Changing a nanobody against a plasmid maintenance system killer protein

Target, the plasmid maintenance system killer protein of Posidoniimonas corsicana: MEVRHVDSDLEDAERNPEYRGALDRKRLRDFRKVMNVLRQVSNETELLRFRSLNYERLKGKRKHEHSVRTNKQWRLIFEIEKRGGPNNNVLVIKGIEDYH

Starting nanobody binder, numbered sequentially along the chain like the target: EVQLVESGGGLVQAGDSLRLSCTASGRTSSIFAVAWFRQAPGKEREFVSVIVTVNRKTDYADSVRGRFSISADSAKNTVYLQMNSLKPEDTAVYYCAVKHRISYYGLGDEDDYSHWGQGTQVTVSS

Predicted structure:
Amino acid sequence: MEVRHVDSDLEDAERNPEYRGALDRKRLRDFRKVMNVLRQVSNETELLRFRSLNYERLKGKRKHEHSVRTNKQWRLIFEIEKRGGPNNNVLVIKGIEDYH
Amino acid sequence: EVQLVESGGGLVQAGDSLRLSCTASGRTSSIFAVAWFRQAPGKEREFVSVIVTVNRKTDYADSVRGRFSISADSAKNTVYLQMNSLKPEDTAVYYCAVKHRISYYGLGDEDDYSHWGQGTQVTVSS
Repeated sequence: MEVRHVDSDLEDAERNPEYRGALDRKRLRDFRKVMNVLRQVSNETELLRFRSLNYERLKGKRKHEHSVRTNKQWRLIFEIEKRGGPNNNVLVIKGIEDYH
Repeated sequence: EVQLVESGGGLVQAGDSLRLSCTASGRTSSIFAVAWFRQAPGKEREFVSVIVTVNRKTDYADSVRGRFSISADSAKNTVYLQMNSLKPEDTAVYYCAVKHRISYYGLGDEDDYSHWGQGTQVTVSS
């Protein structure tokens, strides 16, 4: 899918091999693996095939937010911008948070 | 599971200084940023200042820049707001809040903050 970053540190984390920022080495590795999957799928419903990602839509006031696990503790939060078809949506990367 | 306790509020005169403290307890290891917000009577809560834990990067609302200073003592799990040259318009309840989401986007957005203290009153008389 197409990806848009709202946070320049996470954009740098995905794209810059010399990254030095908020993510430590382990979280960076896990983040990049998940970003590779997000860029390869055609739409968000394909994320359900990756059981380790535990793709879900958040509830209540956060129902516009979606999450995938980067590991047991951390989750990547994104929003979806609709662009006129299920394969044209854009993932807007919001951040990484502790799910507990 | 994180608890925040603010202290240091009070009644002072215009031009005085105060230092607020915010002490975190519980699960503090996943905190990305700590911020101060304030709410004057009849007004919306507004951003005051933030410190990012990993690199100590700070930011301020324009209304307090140059007068207020945020700092952290990680050994005590405490964040301080030094408020100098206080004005009557600084009168508010000051809240400490923590952000767990690792993102520099929305550092001044109260909706990105997951846990809040009870607040401490600051009153600046003319």

All structures and outcomes here are computed predictions, not laboratory measurements.

1. Q: In the binder's CDR3 loop, R101 forms salt bridges with target E65 and E97, rests on G95 and lies near the like-charged R62. Binder I102 packs against target L23, W74 and I96, sharing a backbone hydrogen bond with I96. Does R101F+I102R tend to improve or spoil predicted binding? A: It tends to spoil it badly, leaving no reliable model of the complex. Phenylalanine cannot form salt bridges, and arginine probably suits the hydrophobic patch poorly. The starting sequence remains the working design.

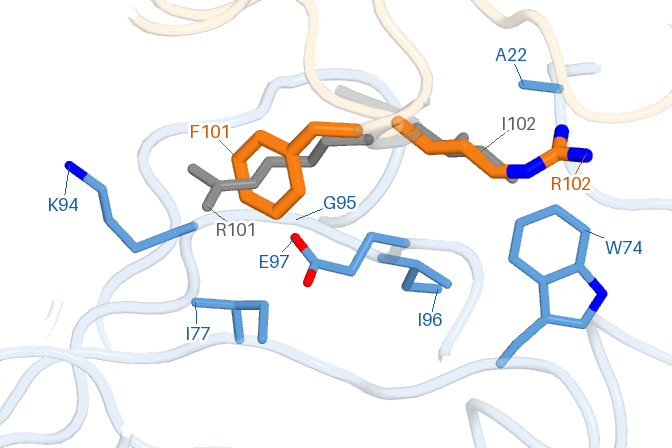
R101F+I102R is shown near target W74, I96 and E97, with old side chains gray, new ones orange and target residues blue. The close-ups each come from a single predicted structure, whose polar contacts are dashed; the text goes by what most predictions agree on, which may be fewer bonds.

2. Q: Beside I102 and its hydrophobic contacts, binder S103 hydrogen-bonds to the backbone of target K94, while binder Y105 lies against target V6 and makes a backbone hydrogen bond to D7. Is I102A+S103I+Y105K expected to enhance or reduce affinity? A: It is expected to reduce it greatly, and the binder's position becomes uncertain. Alanine may leave the patch underfilled, and isoleucine lacks serine's hydrogen-bonding hydroxyl.

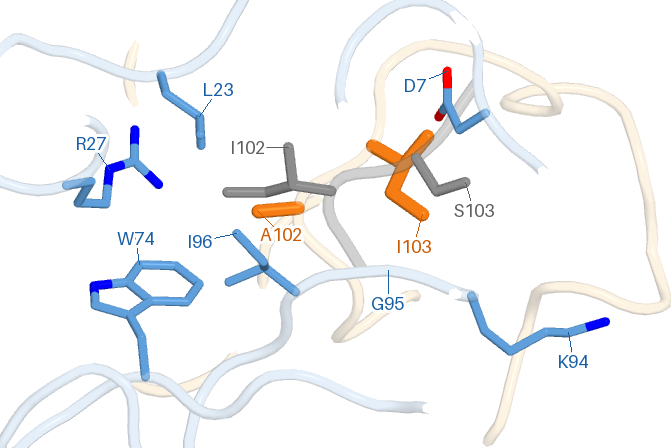
I102A and S103I are shown with target L23, W74, K94 and I96.

3. Q: R101H+I102M+S103I replaces the binder's partners for target E65 and E97, the hydrophobic patch and the K94 backbone. Does this variant retain less predicted affinity than the working design? A: Yes, far less, with no trustworthy placement. Histidine is shorter than arginine and mostly uncharged, so it probably cannot keep both salt bridges, though the other changes may also contribute.

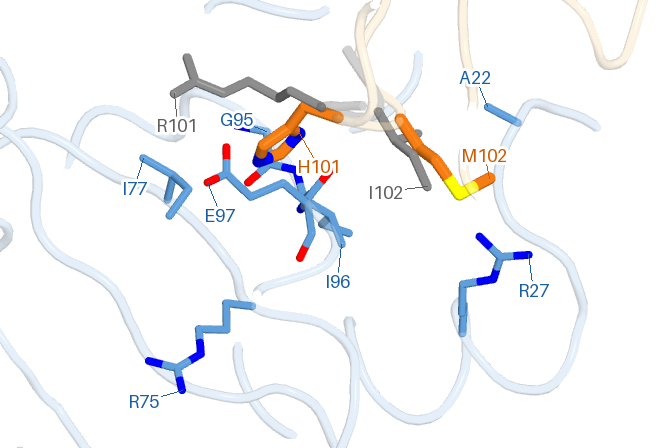
I102M and R101H, laid onto the earlier design's pose, are shown with target A22, I96 and E97.

4. Q: Binder Y104 rests on target D7 and D9 and Y105 on V6, and each makes a backbone hydrogen bond to D7. Is Y104T+Y105L likely to harm binding? A: Yes, the predicted harm is large, and no dependable complex emerges. Backbone bonds need no particular side chain, so the loss may lie in the packing or loop shape that one or both rings provided.

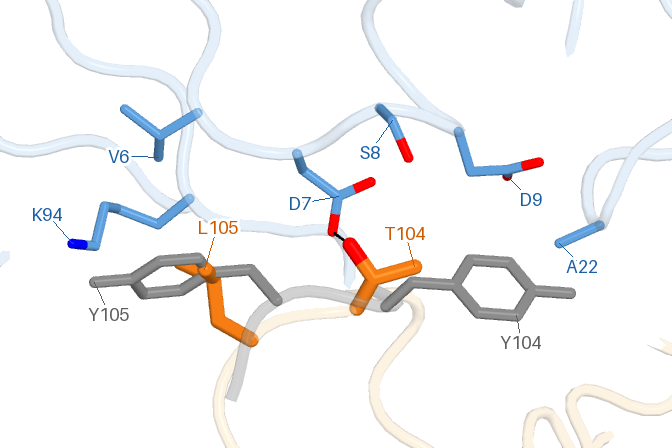
Y104T+Y105L is shown with target V6, D7 and D9.

5. Q: Binder H100 only grazes target W74, I96 and E97, while Y105 contacts target V6 and D7. Is H100V+Y105V worth synthesizing for tighter binding? A: Likely yes, as predicted binding improves, and this becomes the working design. V100 brushes target I96 and E97. V105 packs against target V6 and D7 without the earlier backbone hydrogen bond, and binder S30 loses its contact with target W74. The contacts do not explain the gain, but they suggest that position 105 needs no ring.

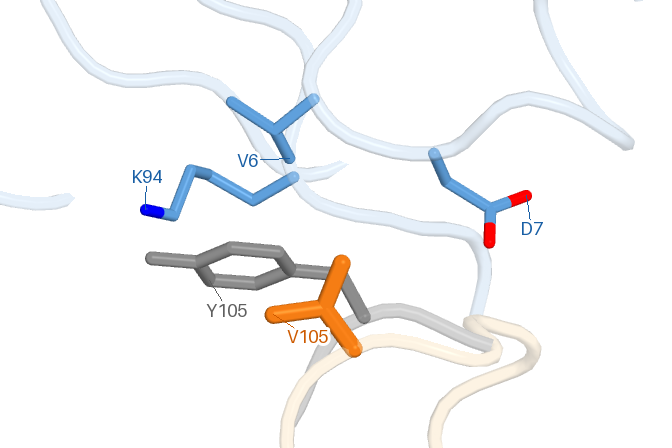
Y105V is shown with target V6, D7 and K94.

6. Q: Binder S29, in CDR1, skims target Q73 and W74. Binder R101 bridges target E65 and E97 and now rests on K94 as well as G95. Does S29F+R101N tend to improve or spoil modelled binding? A: It tends to spoil it severely, and the binder cannot be placed with confidence. Short, neutral asparagine cannot replace the salt bridges, which seems the likelier cause, although the added ring at 29 could also matter.

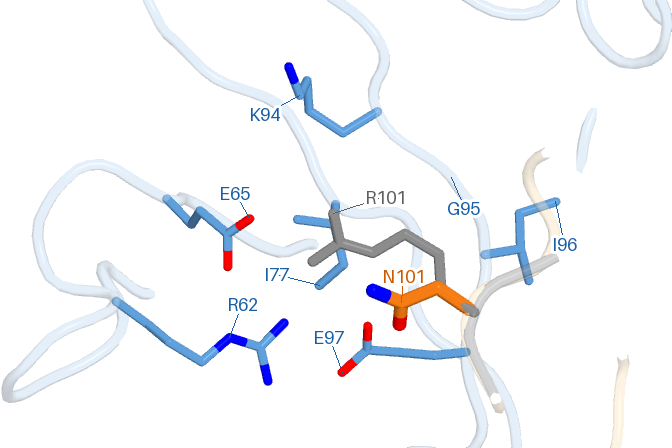
R101N, laid onto the earlier design's pose, is shown with target R62, E65 and E97.

7. Q: Binder V100 lightly touches target I96 and E97, and binder Y104 packs on target D9 with a backbone hydrogen bond to D7. Is V100Y+Y104H expected to enhance or reduce affinity? A: It is expected to reduce it sharply. Yet H104 keeps both contacts, and Y100 grazes target W74, I96, E97 and D98. Binder R27 even gains a hydrogen bond to the backbone of target H100, while binder S30 regains target W74 and hydrogen-bonds to D98. These contacts leave the loss unexplained.

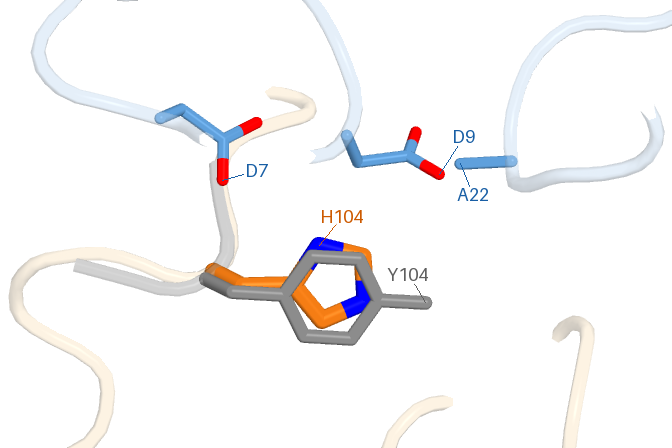
Y104H is shown with target D7, D9 and A22.

8. Q: Binder V100 sits lightly by target I96 and E97, S103 bonds to the target's K94 backbone, and V105 lies against target V6 and D7. Does V100K+S103E+V105K retain less predicted affinity than the working design? A: Yes, much less, and no credible complex is found. Lysines near the target's acids might look attractive, but three long, charged side chains probably fit this stretch poorly. Glutamate also cannot normally donate a hydrogen bond as serine does.

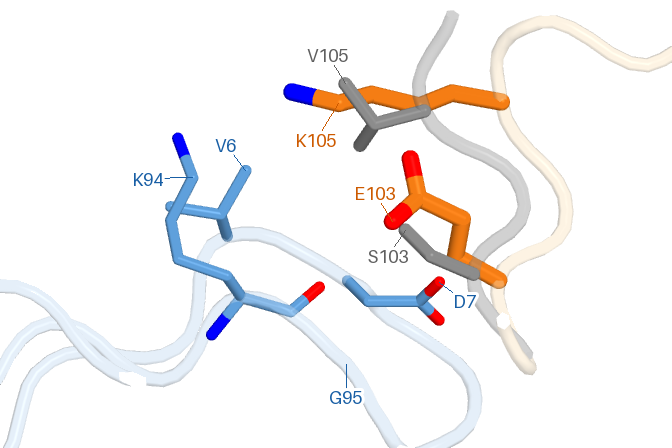
S103E and V105K are shown with target V6, D7, K94 and G95.

9. Q: Binder I102 nestles against target L23, W74 and I96, next to the bond from binder S103 to the target's K94 backbone. Is I102M+S103N likely to harm binding? A: Yes, it is predicted to do harm. M102 keeps target L23 and I96, including the backbone bond, but trades W74 for A22. N103 preserves the K94 bond and adds packing on target D7. Losing W74 is a plausible cause, suggesting that shape matters here as well as hydrophobicity.

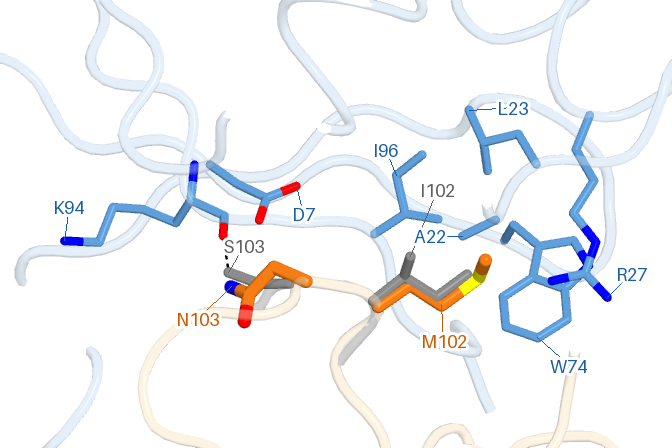
I102M+S103N is shown with target A22, L23, W74, K94 and I96.

10. Q: S29M+I102N alters the binder's faint contact with target Q73 and W74 and its close packing against L23, W74 and I96. Is it worth synthesizing for tighter binding? A: No, it is predicted to bind far worse, with no settled position on the target. Asparagine is close to isoleucine in size, but its polar amide is probably costly to bury against hydrophobic side chains.

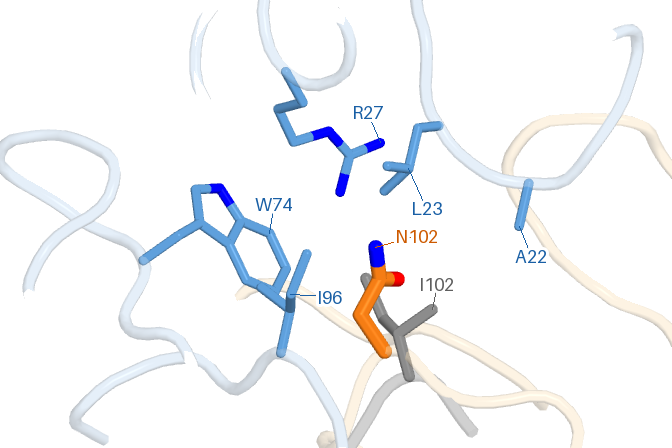
I102N is shown with target L23, W74 and I96.

11. Q: Binder Y104 contacts target D7 and D9, and binder V105 contacts target V6 and D7. Does Y104R+V105K tend to improve or spoil predicted binding? A: It tends to spoil it greatly, and the modelled complex is unreliable. The aspartates may be solvated well enough that opposite charges offer little in exchange for the original packing.

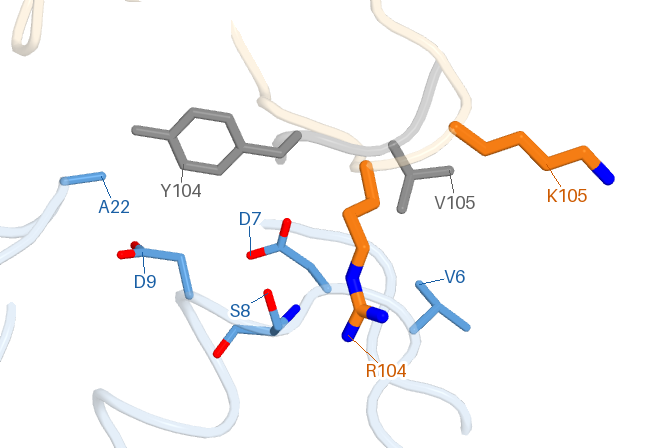
Y104R+V105K, laid onto the earlier design's pose, is shown with target V6, D7 and D9.

12. Q: Binder S30 rests against target D98, while binder Y104 and V105 cover target V6, D7 and D9. Is S30R+Y104H+V105N expected to enhance or reduce affinity? A: A steep reduction is expected, with no convincing placement. Y104H also appeared in variant 7, which casts suspicion on it, but arginine could crowd position 30 and asparagine may pack poorly on target V6.

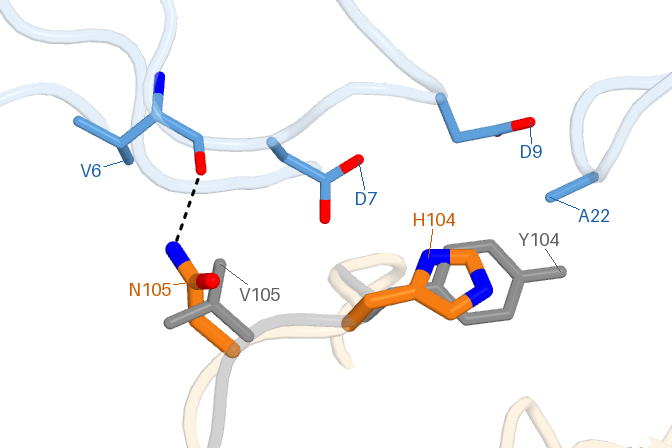
Y104H and V105N are shown with target V6, D7 and D9.

13. Q: Binder V100 grazes target I96 and E97, R101 pairs with target E65 and E97, and Y104 makes a backbone hydrogen bond to target D7. Does V100W+R101H+Y104P retain less predicted affinity than the working design? A: Yes, far less, and the binding arrangement is left in doubt. Each change is a plausible culprit: tryptophan adds bulk, histidine gives up reach and most of the charge, and proline restricts the backbone and removes its amide hydrogen.

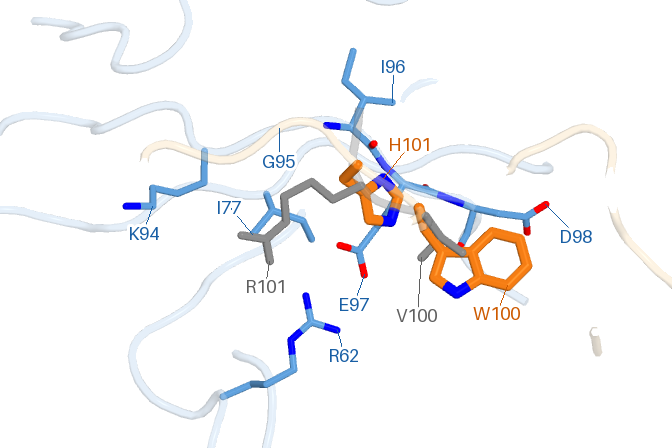
R101H and V100W, laid onto the earlier design's pose, are shown with target I96, E97 and D98.

14. Q: R101I+I102M+Y104R replaces the binder residues facing target E65 and E97, the patch around W74, and D7 and D9. Is it likely to harm binding? A: Yes, heavily, according to a prediction that finds no dependable complex. The overall charge is unchanged, but an arginine at 104 presumably cannot serve the glutamates that R101 reached.

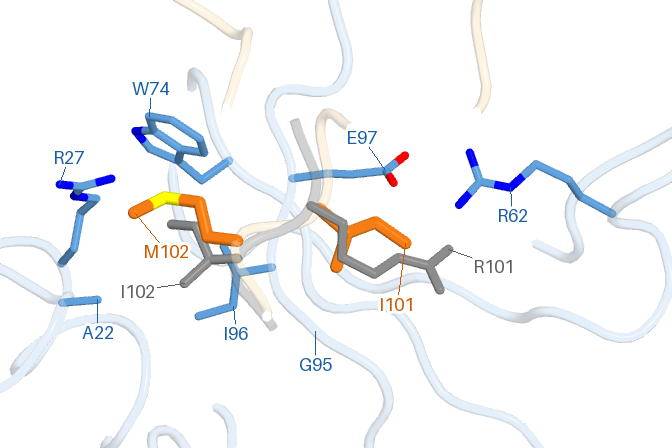
I102M and R101I are shown with target R62, W74, I96 and E97.

15. Q: Binder S29 brushes target Q73 and W74, and binder D112, late in CDR3, has no consistent contact with the target. Is S29N+D112E worth synthesizing for tighter binding? A: Likely yes, since it is predicted to bind better, and both changes join the working design. N29 brushes the same residues, and E112 also makes no lasting contact. With nothing new at the interface, an effect on loop shape is only a guess.

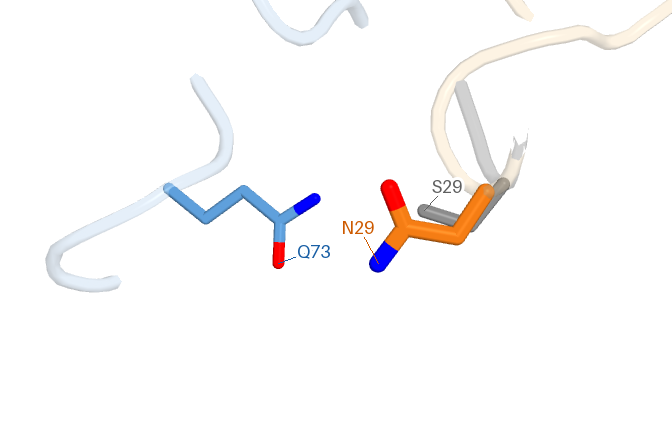
S29N is shown with target Q73.

16. Q: Binder T53 and N55, in CDR2, make no stable contact with the target, and binder V100 now skims target I96, E97 and D98. Does T53L+N55D+V100G tend to improve or spoil predicted binding? A: It tends to improve it, so all three changes enter the working design. L53 and D55 still lack regular contacts, G100 grazes target W74, I96 and E97, and binder Y104 gains packing on target A22. Glycine may let CDR3 settle more closely, though the CDR2 changes could equally be responsible.

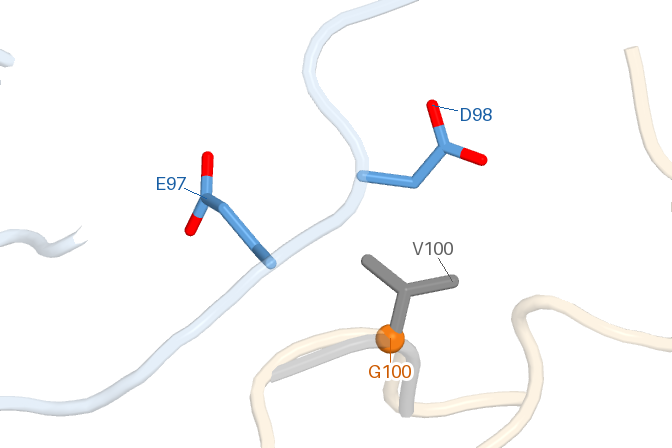
V100G is shown with target E97 and D98.

17. Q: Binder G100 lies lightly against target W74, I96 and E97, and binder R101 bridges target E65 and E97 while resting on K94 and G95. Is G100L+R101K expected to enhance or reduce affinity? A: It is expected to reduce it. K101 keeps target E65 and G95 and stays near R62, but loses the E97 bridge and K94 packing. L100 brushes target I96 and E97, and binder Y104 loses target A22. Lysine's single amino group probably cannot span both glutamates as arginine's broad tip does, and leucine may also shift the loop.

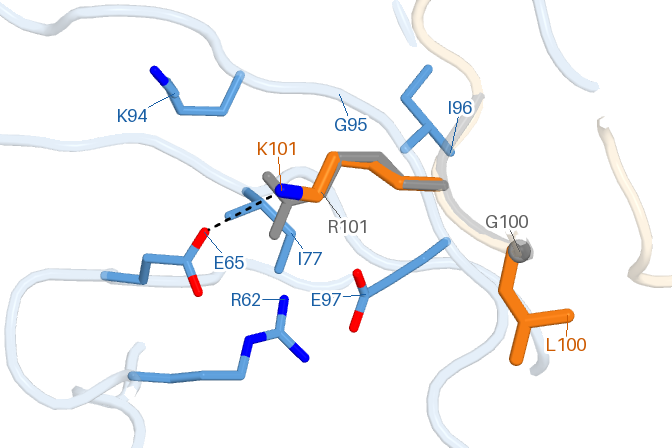
R101K and G100L are shown with target R62, E65, K94 and E97.

18. Q: Binder R27, in CDR1, forms a salt bridge with target D98, and binder I102 packs against target L23, W74 and I96. Does R27L+I102Y retain less predicted affinity than the working design? A: Yes, much less. L27 merely grazes target D98 and H100. Y102 keeps target W74 and I96, including the backbone bond, and both packs against and hydrogen-bonds to the target's own R27, but it loses L23. The new contacts apparently cannot offset the lost salt bridge, the altered hydrophobic fit, or both.

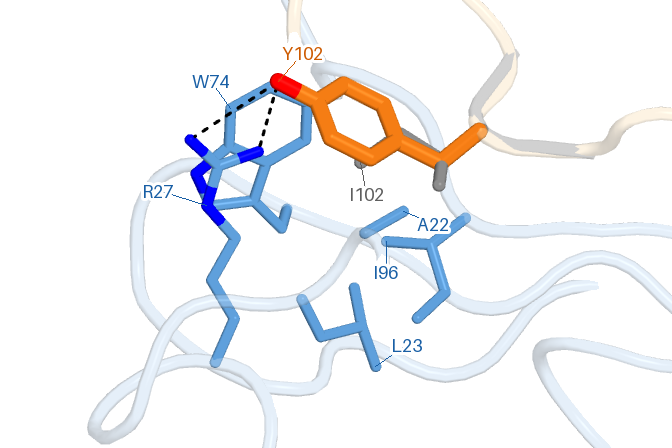
I102Y is shown with target L23, R27, W74 and I96.

19. Q: Binder N29 skims target Q73 and W74, and binder Y104 packs on target D9 and A22 with a backbone hydrogen bond to D7. Is N29S+Y104T likely to harm binding? A: Yes, the predicted harm is large. S29 has no persistent contact. T104 keeps target D9 and the backbone bond and adds another hydrogen bond to D7, but loses A22. Binder F32 now packs on target A22, and binder I102 on target R27. Since earlier working designs had serine at 29, the missing tyrosine ring is the likelier cause.

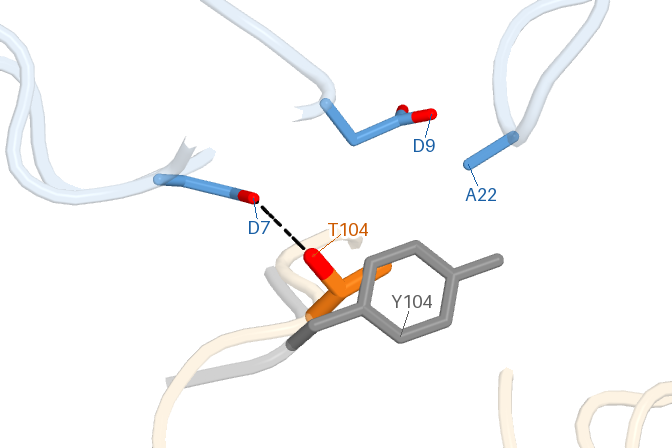
Y104T is shown with target D7, D9 and A22.

The best design overall is variant 16, which carries S29N+T53L+N55D+H100G+Y105V+D112E relative to the start. It is predicted to bind far better than the starting nanobody, with a confidently modelled interface.

Final sequence: EVQLVESGGGLVQAGDSLRLSCTASGRTNSIFAVAWFRQAPGKEREFVSVIVLVDRKTDYADSVRGRFSISADSAKNTVYLQMNSLKPEDTAVYYCAVKGRISYVGLGDEDEYSHWGQGTQVTVSS

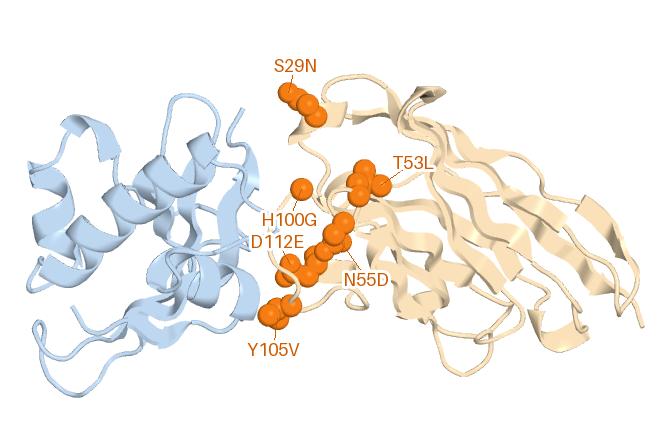
The whole final complex is shown with the target pale blue, the binder pale orange and the side chains that differ from the start as orange spheres.

The predictions favor keeping the center of the binder's CDR3 intact. Position 101 wants arginine to reach both target E65 and E97, despite the nearby R62. Position 102 wants a branched hydrophobic side chain, isoleucine, against target L23, W74 and I96, with its backbone bonded to I96. Small, polar serine suits 103, bonding to the target's K94 backbone. Tyrosine at 104 covers target D9 and A22 and makes a backbone bond to D7, while compact valine suffices at 105 against target V6 and D7. Around this core, binder R27 and S30 hold target D98 with a salt bridge and a hydrogen bond, and binder V54 packs on target A22.

The predicted gains come from changes around that core, including a smaller residue at 100. The predictions argue against replacing residues 101 to 104, placing lysine at 105 or a large side chain at 100, and adding positive charge simply because a target acid is near. Every variant combines changes, so these preferences for individual positions remain inferences.